User: The target is UPF0102 protein C3F13_08145 from Chloroflexota, or possibly one domain of it. The site spans an N-terminal helix and nearby strands and loops. The binder is an antibody Fv.

Target: MKSTRLRTLGKHGESIAAEYLKNKGYTILETNWHSSYGEIDLVASQAGVITFIEVKTRASKSFGPPEVSITPRKLEHMRNSAEYYMAEHPGITNEWRIDAIAIQLQTGNLPPLIEHFENVVS

Starting binder: VH: QVELVQSGAEVKKPGESLKISCKGSGYNVLLYFIGWVRQAPGKGLEWMGIINPLTSETRYSPSFQGQVTISADKSISTAYLQWSSLKASDTAMYYCATVNLVDMSFVYWGQGTLVTVSS VL: DIALTQPASVSGSPGQSITISCTGTSSDIGGFDFVSWYQQHPGKAPKLMIYDVSERASGVSNRFSGSKSGNTASLTISGLQAEDEADYYCSSASDDTEGVVFGGGTKLTVL

This is the structural model for those sequences.
């Protein structure tokens, strides 16, 4: 249950984030996209901007919207992955950014709480 | 509110296949997993498995792994429970329910589908 | 073959309080604070009464309360009424099933 549960909760959060983005007019380009620099949870586009998204899912009672920042190491890996993705897809816009989406899963019949942080930088 | 409506009662013979359904409606139904629970006549509740209706990711109870197939069609908010070859011991009431994955609570329940398997 | 242990039956008179126990192991009740209780009237689907050990589901009377200590969870019903007569099931998150485990059920009779 422990490691399997954490992976299942994370995948559930990513599914919620993808549905949230679609409802905001994004097109989902990739899910769990891998490069030599690591995995990107979601790659999406809207209005000519390619967005690389880190999804942070929490199911604990500790809720911390200010703590949705991406670590410097993870941010470096995401930047390298983004540059690789853009190089592999010539002819699209040069505009891209990194976003974070925080998903707070609740218990019982309470719906998840979703917060979207655009253009996160360290 | 979420509502789950299950397909009607079934009377089958051993060796026949069967697929029963659980259709969800209401806001936020796709934000829950759908779980299946068996209740043999006069017996308690048994968890069979769960499915994420958005991704079709499925997890089975060890007692039911390989015995049934759980599937979903998110476009019509429907989950399914399926047997390839029914046994008399499959005679039971089958419930679907929305499952909160955080606490494993079974929040909204369908009305049940009675499956009777006899010669 | 994992099930939580509940008494087969309990009884009480109107106005009394009764408690239904639910005993598991460190792999379920002892390891998680994710215990739920369900009420099932004859011919009806189960209804969620308590989740997260002690949280009442929407619309559930405050006569219903839950608690746990160690590997044992308890459902207490105060001010018993005839309508409380039903079967009661506990459940817990479980490492052994990588999901959930139910108790065997308790028949509550109101005399």
């Amino acid at each position: 249950m422990k490691s399997t549960r954490l992976r299942t909760l994370g995948k559930h959060g990513e599914s919620i984030a993808a549905e949230y983005l679609k409802n905001k007019g994004y097109t989902i380009l990739e899910t769990n996209w891998h490069s030599s620099y690591g995995e990107i949870d979601l790659v999406a586009s809207q209005a000519g901007v390619i967005t690389f998204i880190e999804v942070k899912t929490r199911a604990s009672k500790s809720f911390g919207p200010p703590e949705v920042s991406i670590t410097p190491r993870k941010l470096e890996h995401m930047r390298n992955s983004a540059e690789y993705y853009m190089a592999e897809h010539p002819g699209i816009t040069n505009e891209w950014r990194i976003d974070a989406i925080a998903i707070q899963l609740q218990t019982g019949n309470l719906p998840p709480l979703i917060e979207h942080f655009e253009n996160v930088v360290s | 509110q979420v509502e789950l409506v299950q397909s009607g009662a079934e009377v089958k013979k051993p060796g026949e296949s069967l697929k029963i359904s659980c259709k969800g409606s209401g806001y936020n139904v796709l934000l829950y997993f759908i779980g299946w629970v068996r209740q043999a006549p006069g017996k308690g509740l048994e968890w069979m498995g769960i499915i994420n209706p958005l991704t079709s990711e499925t997890r089975y109870s060890p007692s039911f792994q390989g015995q049934v197939t759980i599937s979903a069609d998110k476009s019509i908010s429907t989950a399914y429970l399926q047997w390839s070859s029914l046994k008399a011991s499959d005679t039971a009431m089958y419930y679907c329910a929305t499952v909160n994955l955080v606490d494993m609570s079974f929040v909204y329940w369908g009305q049940g589908t009675l499956v009777t398997v006899s010669s | 073959d994992i099930a939580l242990t509940q008494p087969a039956s309990v009884s009480g008179s109107p106005g009394q309080s009764i408690t239904i126990s639910c005993t598991g192991t460190s792999s379920d009740i002892g390891g998680f604070d994710f215990v739920s209780w369900y009420q099932q009237h004859p011919g009806k689907a189960p209804k969620l009464m308590i989740y997260d050990v002690s949280e009442r589901a929407s619309g559930v009377s405050n006569r219903f309360s839950g608690s746990k200590s160690g590997n044992t969870a308890s459902l207490t019903i105060s001010g018993l009424q005839a309508e409380d007569e039903a079967d009661y099931y506990c459940s817990s998150a479980s490492d052994d099933t990588e999901g959930v485990v139910f108790g065997g059920g308790t028949k509550l009779t109101v005399l």

Reply: All structures and binding effects here are predictions, not experimental findings. HC and LC mark the binder's heavy and light chains, each numbered sequentially; unprefixed residues are the target's.

User: Which way does LC Gly99Phe move binding?

Reply: Predicted binding improves, making this design the parent for further edits. The starting binder has no reliable placement on the target. The new CDR-L3 phenylalanine makes no consistent target contact, so contacts don't explain the gain.

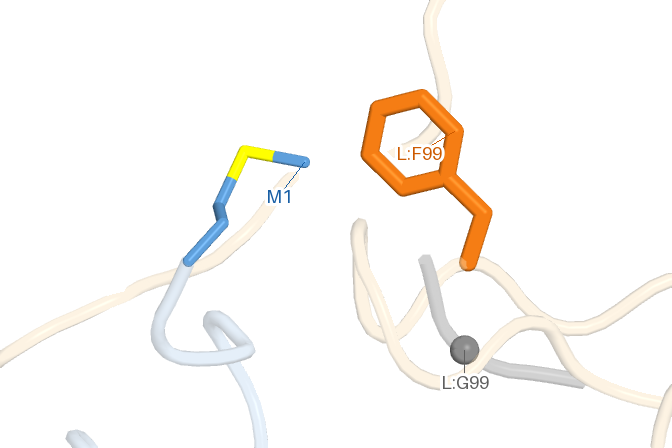
LC Gly99Phe with Met1, showing the old side chain in gray, the new in orange and the target in blue. Here and below, any dashes link polar atoms that lie close in one sampled model; the discussion ignores those that don't recur across predictions.

User: Is HC Asn100Thr/HC Asp103Gln/LC Asp96Tyr expected to increase affinity?

Reply: No, a large decrease is expected, and the parent stays. In the parent, HC Asn100 and HC Asp103 in CDR-H3 lie against Thr107 and hydrogen-bond to that loop's backbone, while the LC Asp96 backbone bonds to Thr4. The variant cannot be placed reliably, and no single edit can be blamed.

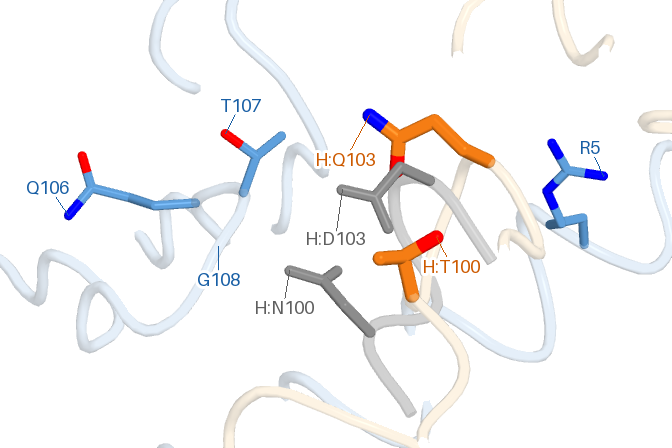
HC Asn100Thr/HC Asp103Gln with Arg5, Gln106, Thr107 and Gly108.

User: Does LC Asp95Gln hurt binding?

Reply: Yes, it is predicted to hurt and is dropped. This CDR-L3 aspartate hydrogen-bonds to Ser3 and forms a salt bridge with Arg5. With neutral glutamine the pose becomes uncertain, plausibly because the charge pairing is gone.

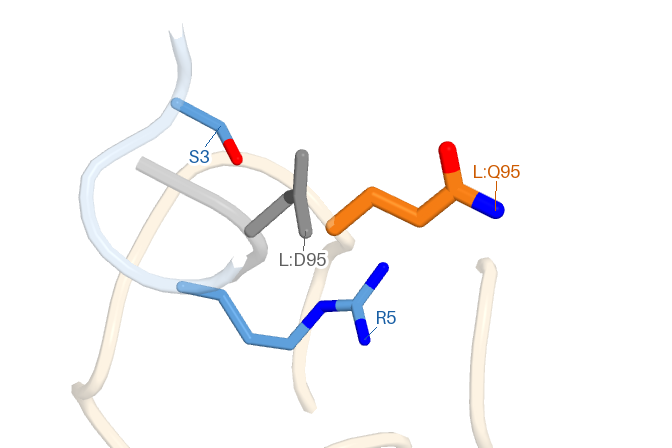
LC Asp95Gln, overlaid on the parent's pose, with Ser3 and Arg5.

User: How does HC Asn52Ser/HC Leu101Asp/LC Tyr51Leu compare with the parent?

Reply: It probably underperforms by far and is discarded. In the parent, HC Asn52 grazes His12 and Ser15, HC Leu101 rests on Thr8 and Leu9, and LC Tyr51 meets Thr107 and Gly108. No dependable pose remains. Burying a charge beside Leu9 may be costly, though that edit isn't isolated.

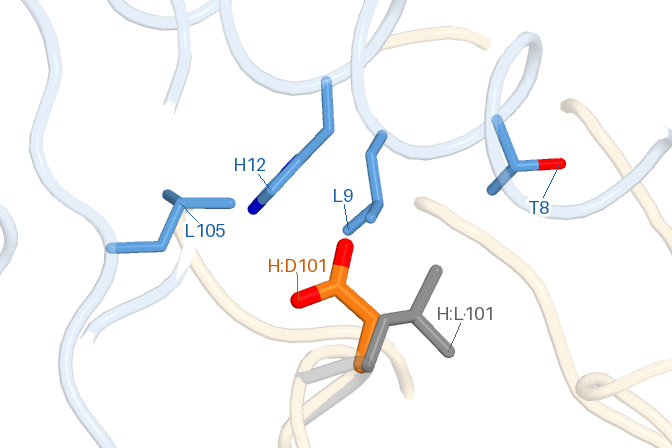
HC Leu101Asp with Thr8, Leu9, His12 and Leu105.

User: Does HC Leu31Ile shift binding either way?

Reply: No real shift is predicted, so the parent stands. This CDR-H1 position keeps its backbone bond to His12 and its contact with Pro112, trading Ile16 for Pro111. The two similarly sized hydrophobic residues seem roughly equivalent here.

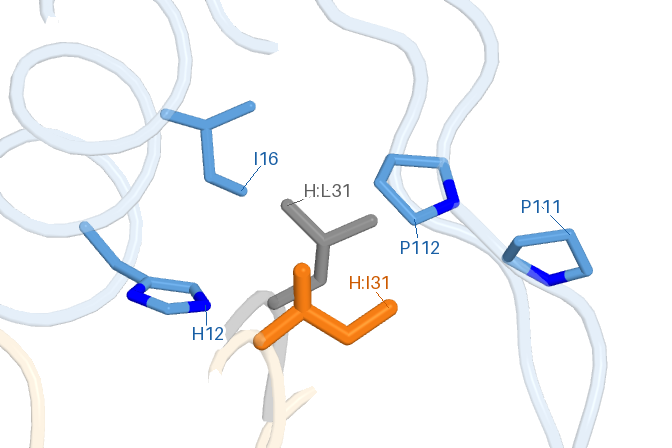
HC Leu31Ile with His12, Ile16, Pro111 and Pro112.

User: Should HC Glu57Asp/LC Asp95Tyr raise affinity?

Reply: No, a steep fall is expected, and neither edit is kept. HC Glu57 only brushes Lys11 in the parent, whereas LC Asp95 pairs with Arg5. The variant's placement is uncertain. Losing that pair may again contribute, but the effects can't be separated.

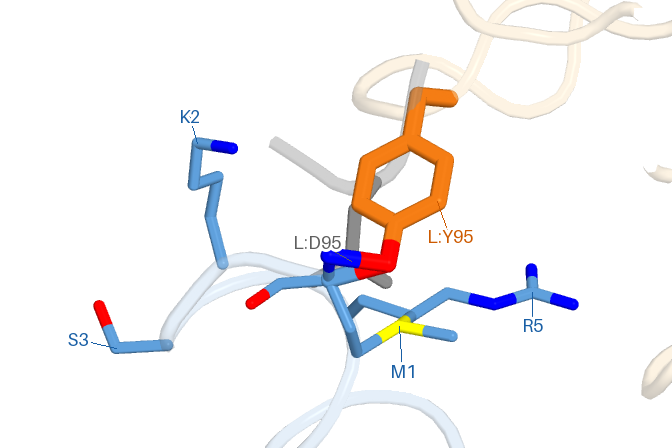
LC Asp95Tyr with Met1, Lys2, Ser3 and Arg5.

User: Does HC Leu31Tyr/HC Leu101Ile harm binding?

Reply: No, it is predicted to help greatly and becomes the parent. HC Tyr31 keeps leucine's contacts with His12, Ile16 and Pro112 and also reaches Glu19 and Ile114. HC Ile101 stays on Thr8 and Leu9 and adds His12, but loses a backbone bond to Arg5. The larger ring plausibly fills the space between helix and strand better, although either edit could drive the gain.

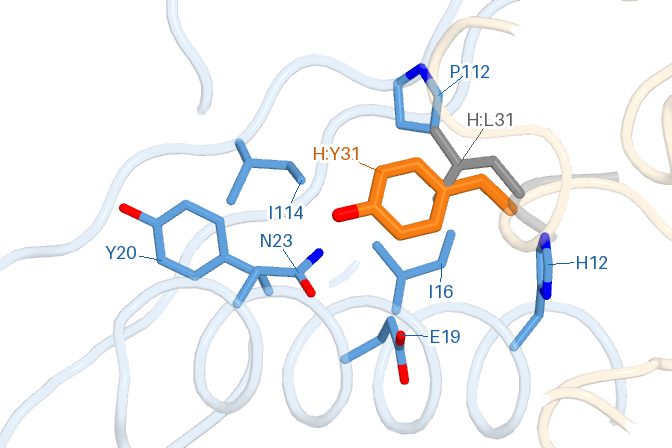
HC Leu31Tyr with His12, Ile16, Glu19, Pro112 and Ile114.

User: How does HC Glu57Gln fare against this parent?

Reply: It probably underperforms, so glutamate stays. In this parent, the CDR-H2 glutamate forms a salt bridge with Lys11, which glutamine only skims. Their sizes are similar, pointing to charge as the reason.

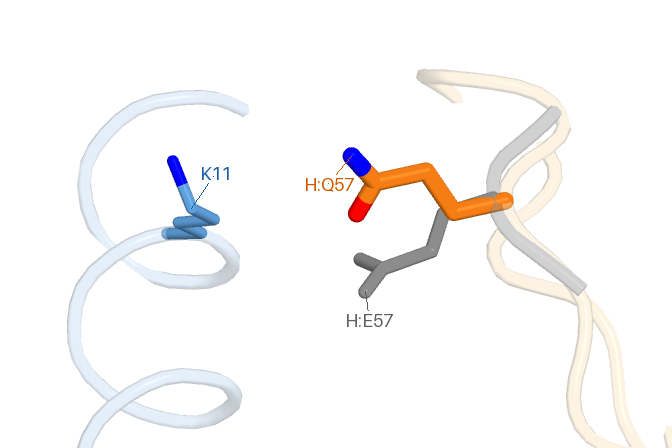
HC Glu57Gln with Lys11.

User: In which direction does HC Tyr32Phe/HC Met104Trp take binding?

Reply: Modelled binding improves, and both edits carry forward. HC Phe32 lightly touches Asn109 through Pro111, as tyrosine does, plus Gly108. HC Trp104 grazes Arg5, where methionine has no lasting contact. Elsewhere, HC Asn28 settles against Pro111 while CDR-H3 loses some packing, so the contacts offer no clear explanation.

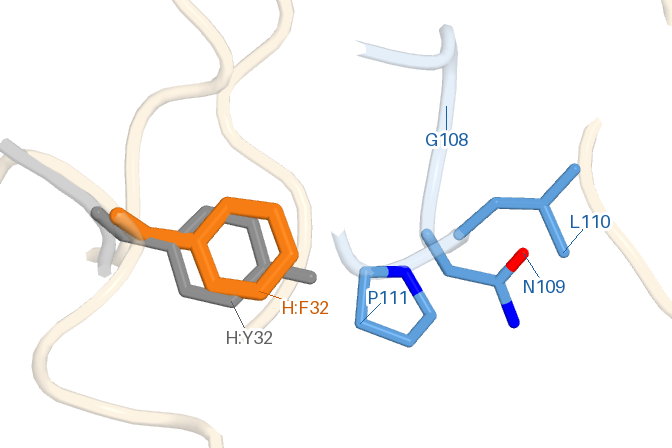
HC Tyr32Phe with Gly108, Asn109, Leu110 and Pro111.

User: Is higher affinity expected from HC Ile101Tyr/HC Val107Glu?

Reply: No, much lower affinity is expected, and the parent stays. There, HC Ile101 fits against Leu9 and His12 with its backbone bonded to Arg5, and HC Val107 contacts Asn109. The variant has no trustworthy pose. Added bulk against the helix or added charge by the loop could be responsible.

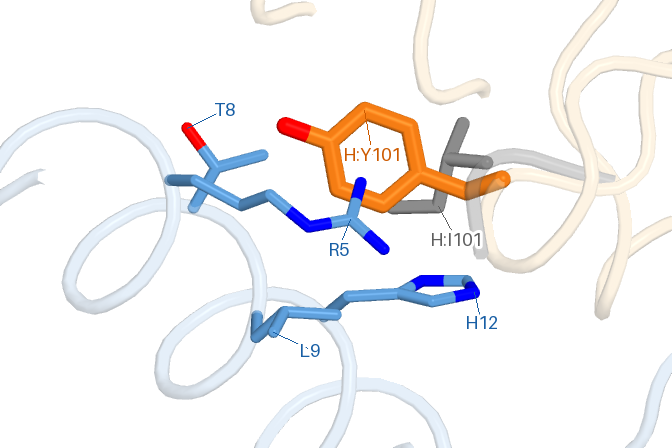
HC Ile101Tyr with Arg5, Thr8, Leu9 and His12.

User: Is HC Tyr31Asp detrimental?

Reply: Yes, predicted binding suffers badly, so tyrosine remains. The His12 backbone bond and Pro112 contact survive, but packing against Ile16, Glu19 and Ile114 disappears, and new contacts elsewhere don't compensate. A short acid seems ill suited to a largely hydrophobic patch bordered by glutamate.

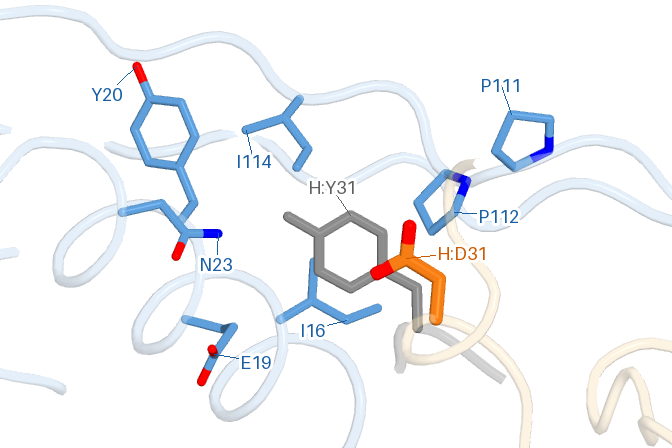
HC Tyr31Asp with Ile16, Glu19, Pro112 and Ile114.

User: How does HC Tyr31Phe measure up?

Reply: It probably matches the parent, which is retained. Phenylalanine makes the same contacts as tyrosine, suggesting that the ring matters and the hydroxyl is dispensable.

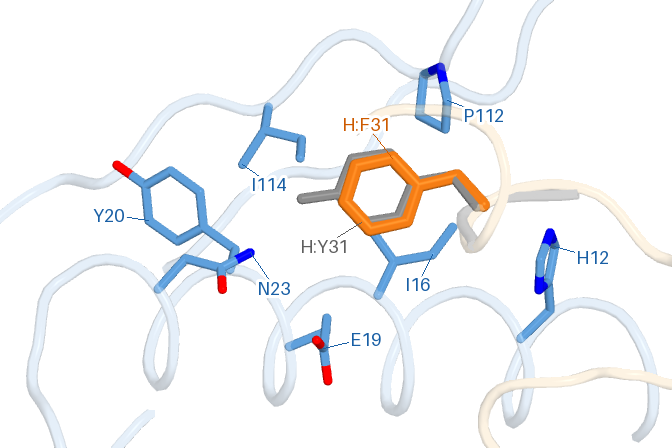
HC Tyr31Phe with His12, Ile16, Glu19, Pro112 and Ile114.

User: Which way does binding go with LC Glu98Asp?

Reply: Predicted binding deteriorates, and the edit is dropped. Both acids hydrogen-bond to Thr8 from CDR-L3, but the shorter aspartate leans on Thr4 instead of Thr8. Glutamate's reach may fit better, though the contact change is subtle.

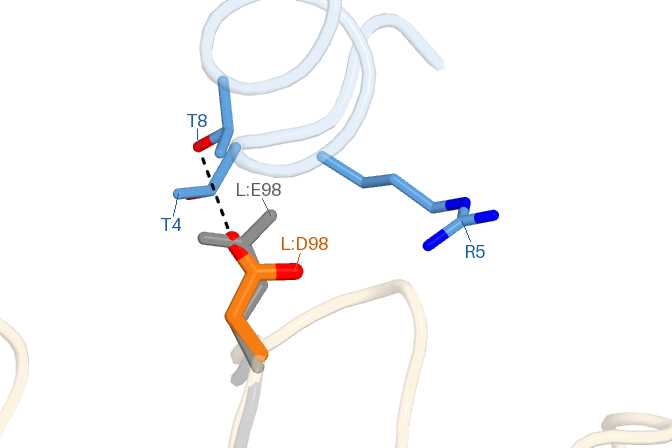
LC Glu98Asp with Thr4, Arg5 and Thr8.

User: Should HC Asn28Leu/HC Ser105Lys increase affinity?

Reply: No, a large decrease is expected, so the parent stands. HC Leu28 loosens asparagine's contact with Pro111, while HC Lys105 presses on Gly108, which serine only grazes. Despite some new contacts, HC Tyr31 loses Glu19 and Ile114, and HC Asp103 loses its bond to Gly108. The pair may shift the binder away from useful interactions.

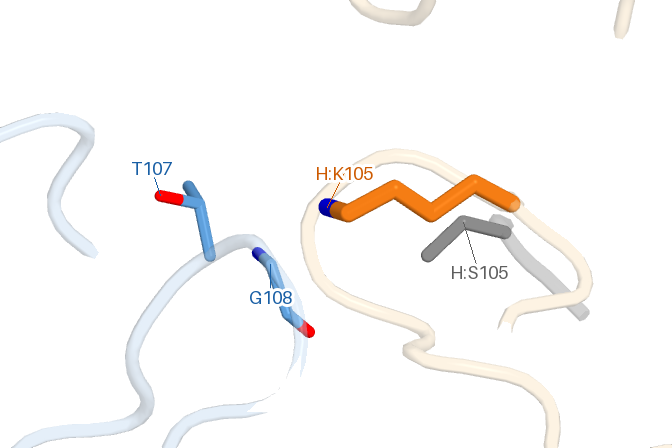
HC Ser105Lys with Thr107 and Gly108.

User: Does HC Asn28Lys/LC Gly30Glu/LC Ala57Leu hurt binding?

Reply: No, it is predicted to help and becomes the parent. HC Lys28 keeps the Pro111 contact and adds a hydrogen bond to the Pro112 backbone. LC Leu57 in CDR-L2 reaches Asn109, unlike alanine, while LC position 30 has no stable contact before or after. HC Lys74 also gains a salt bridge with Glu19. Fuller coverage of the target loop may explain the gain, but no edit earns sole credit.

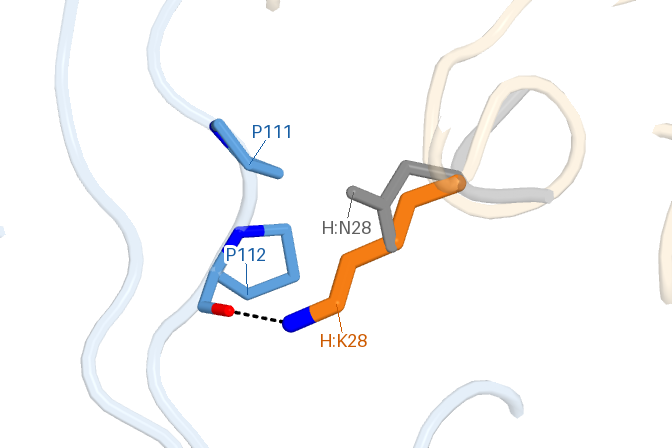
HC Asn28Lys with Pro111 and Pro112.

User: How does HC Val107Leu/LC Asp95Gly compare?

Reply: It probably underperforms the parent and is not kept. HC Leu107 still contacts Asn109, but LC Gly95 gives up the Arg5 salt bridge, and HC Asn100 slips off Thr107. This fits the other losses on replacing LC Asp95, though leucine may contribute.

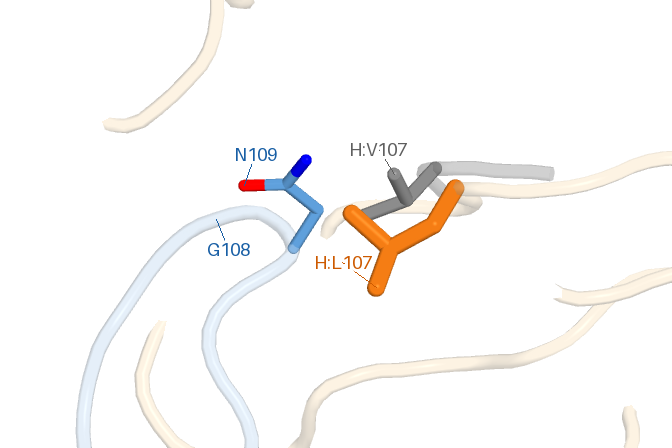
HC Val107Leu with Gly108 and Asn109.

User: Which design is best overall?

Reply: The current parent, which carries HC Asn28Lys/Leu31Tyr/Tyr32Phe/Leu101Ile/Met104Trp and LC Gly30Glu/Ala57Leu/Gly99Phe. Its predicted binding is far better than the starting binder's, and its interface is confidently modelled.

Final binder: VH: QVELVQSGAEVKKPGESLKISCKGSGYKVLYFFIGWVRQAPGKGLEWMGIINPLTSETRYSPSFQGQVTISADKSISTAYLQWSSLKASDTAMYYCATVNIVDWSFVYWGQGTLVTVSS VL: DIALTQPASVSGSPGQSITISCTGTSSDIEGFDFVSWYQQHPGKAPKLMIYDVSERLSGVSNRFSGSKSGNTASLTISGLQAEDEADYYCSSASDDTEFVVFGGGTKLTVL

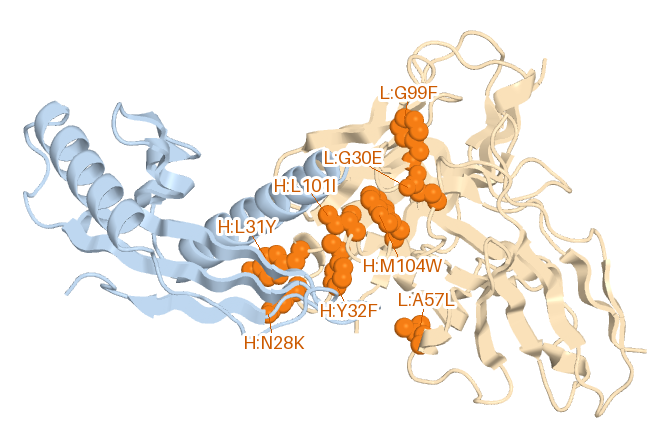
The final complex, with the target pale blue, the binder pale orange and side chains that differ from the start as orange spheres.

User: What does this target want from a binder?

Reply: The predictions favor an aromatic ring, tyrosine or phenylalanine, at HC position 31, against Ile16, Glu19, Pro112 and Ile114. Along the helix they favor acids: LC Asp95 for Arg5, HC Glu57 for Lys11, and glutamate rather than aspartate at LC position 98 for Thr8. They also prefer phenylalanine to glycine at LC position 99, for unclear reasons.

Evidence from combined edits is less certain, but supports an aliphatic residue at HC position 101 beside Leu9 and His12. It also supports holding the Gln106 to Pro112 loop through hydrogen bonds to its backbone from HC Lys28, HC Asn100 and HC Asp103, with packing from HC Phe32, HC Val107, LC Tyr51 and LC Leu57.

The predictions argue against neutralizing the acids facing Arg5 and Lys11, against aspartate at HC position 31 and, more tentatively, against an acid or a bulky ring at HC position 101.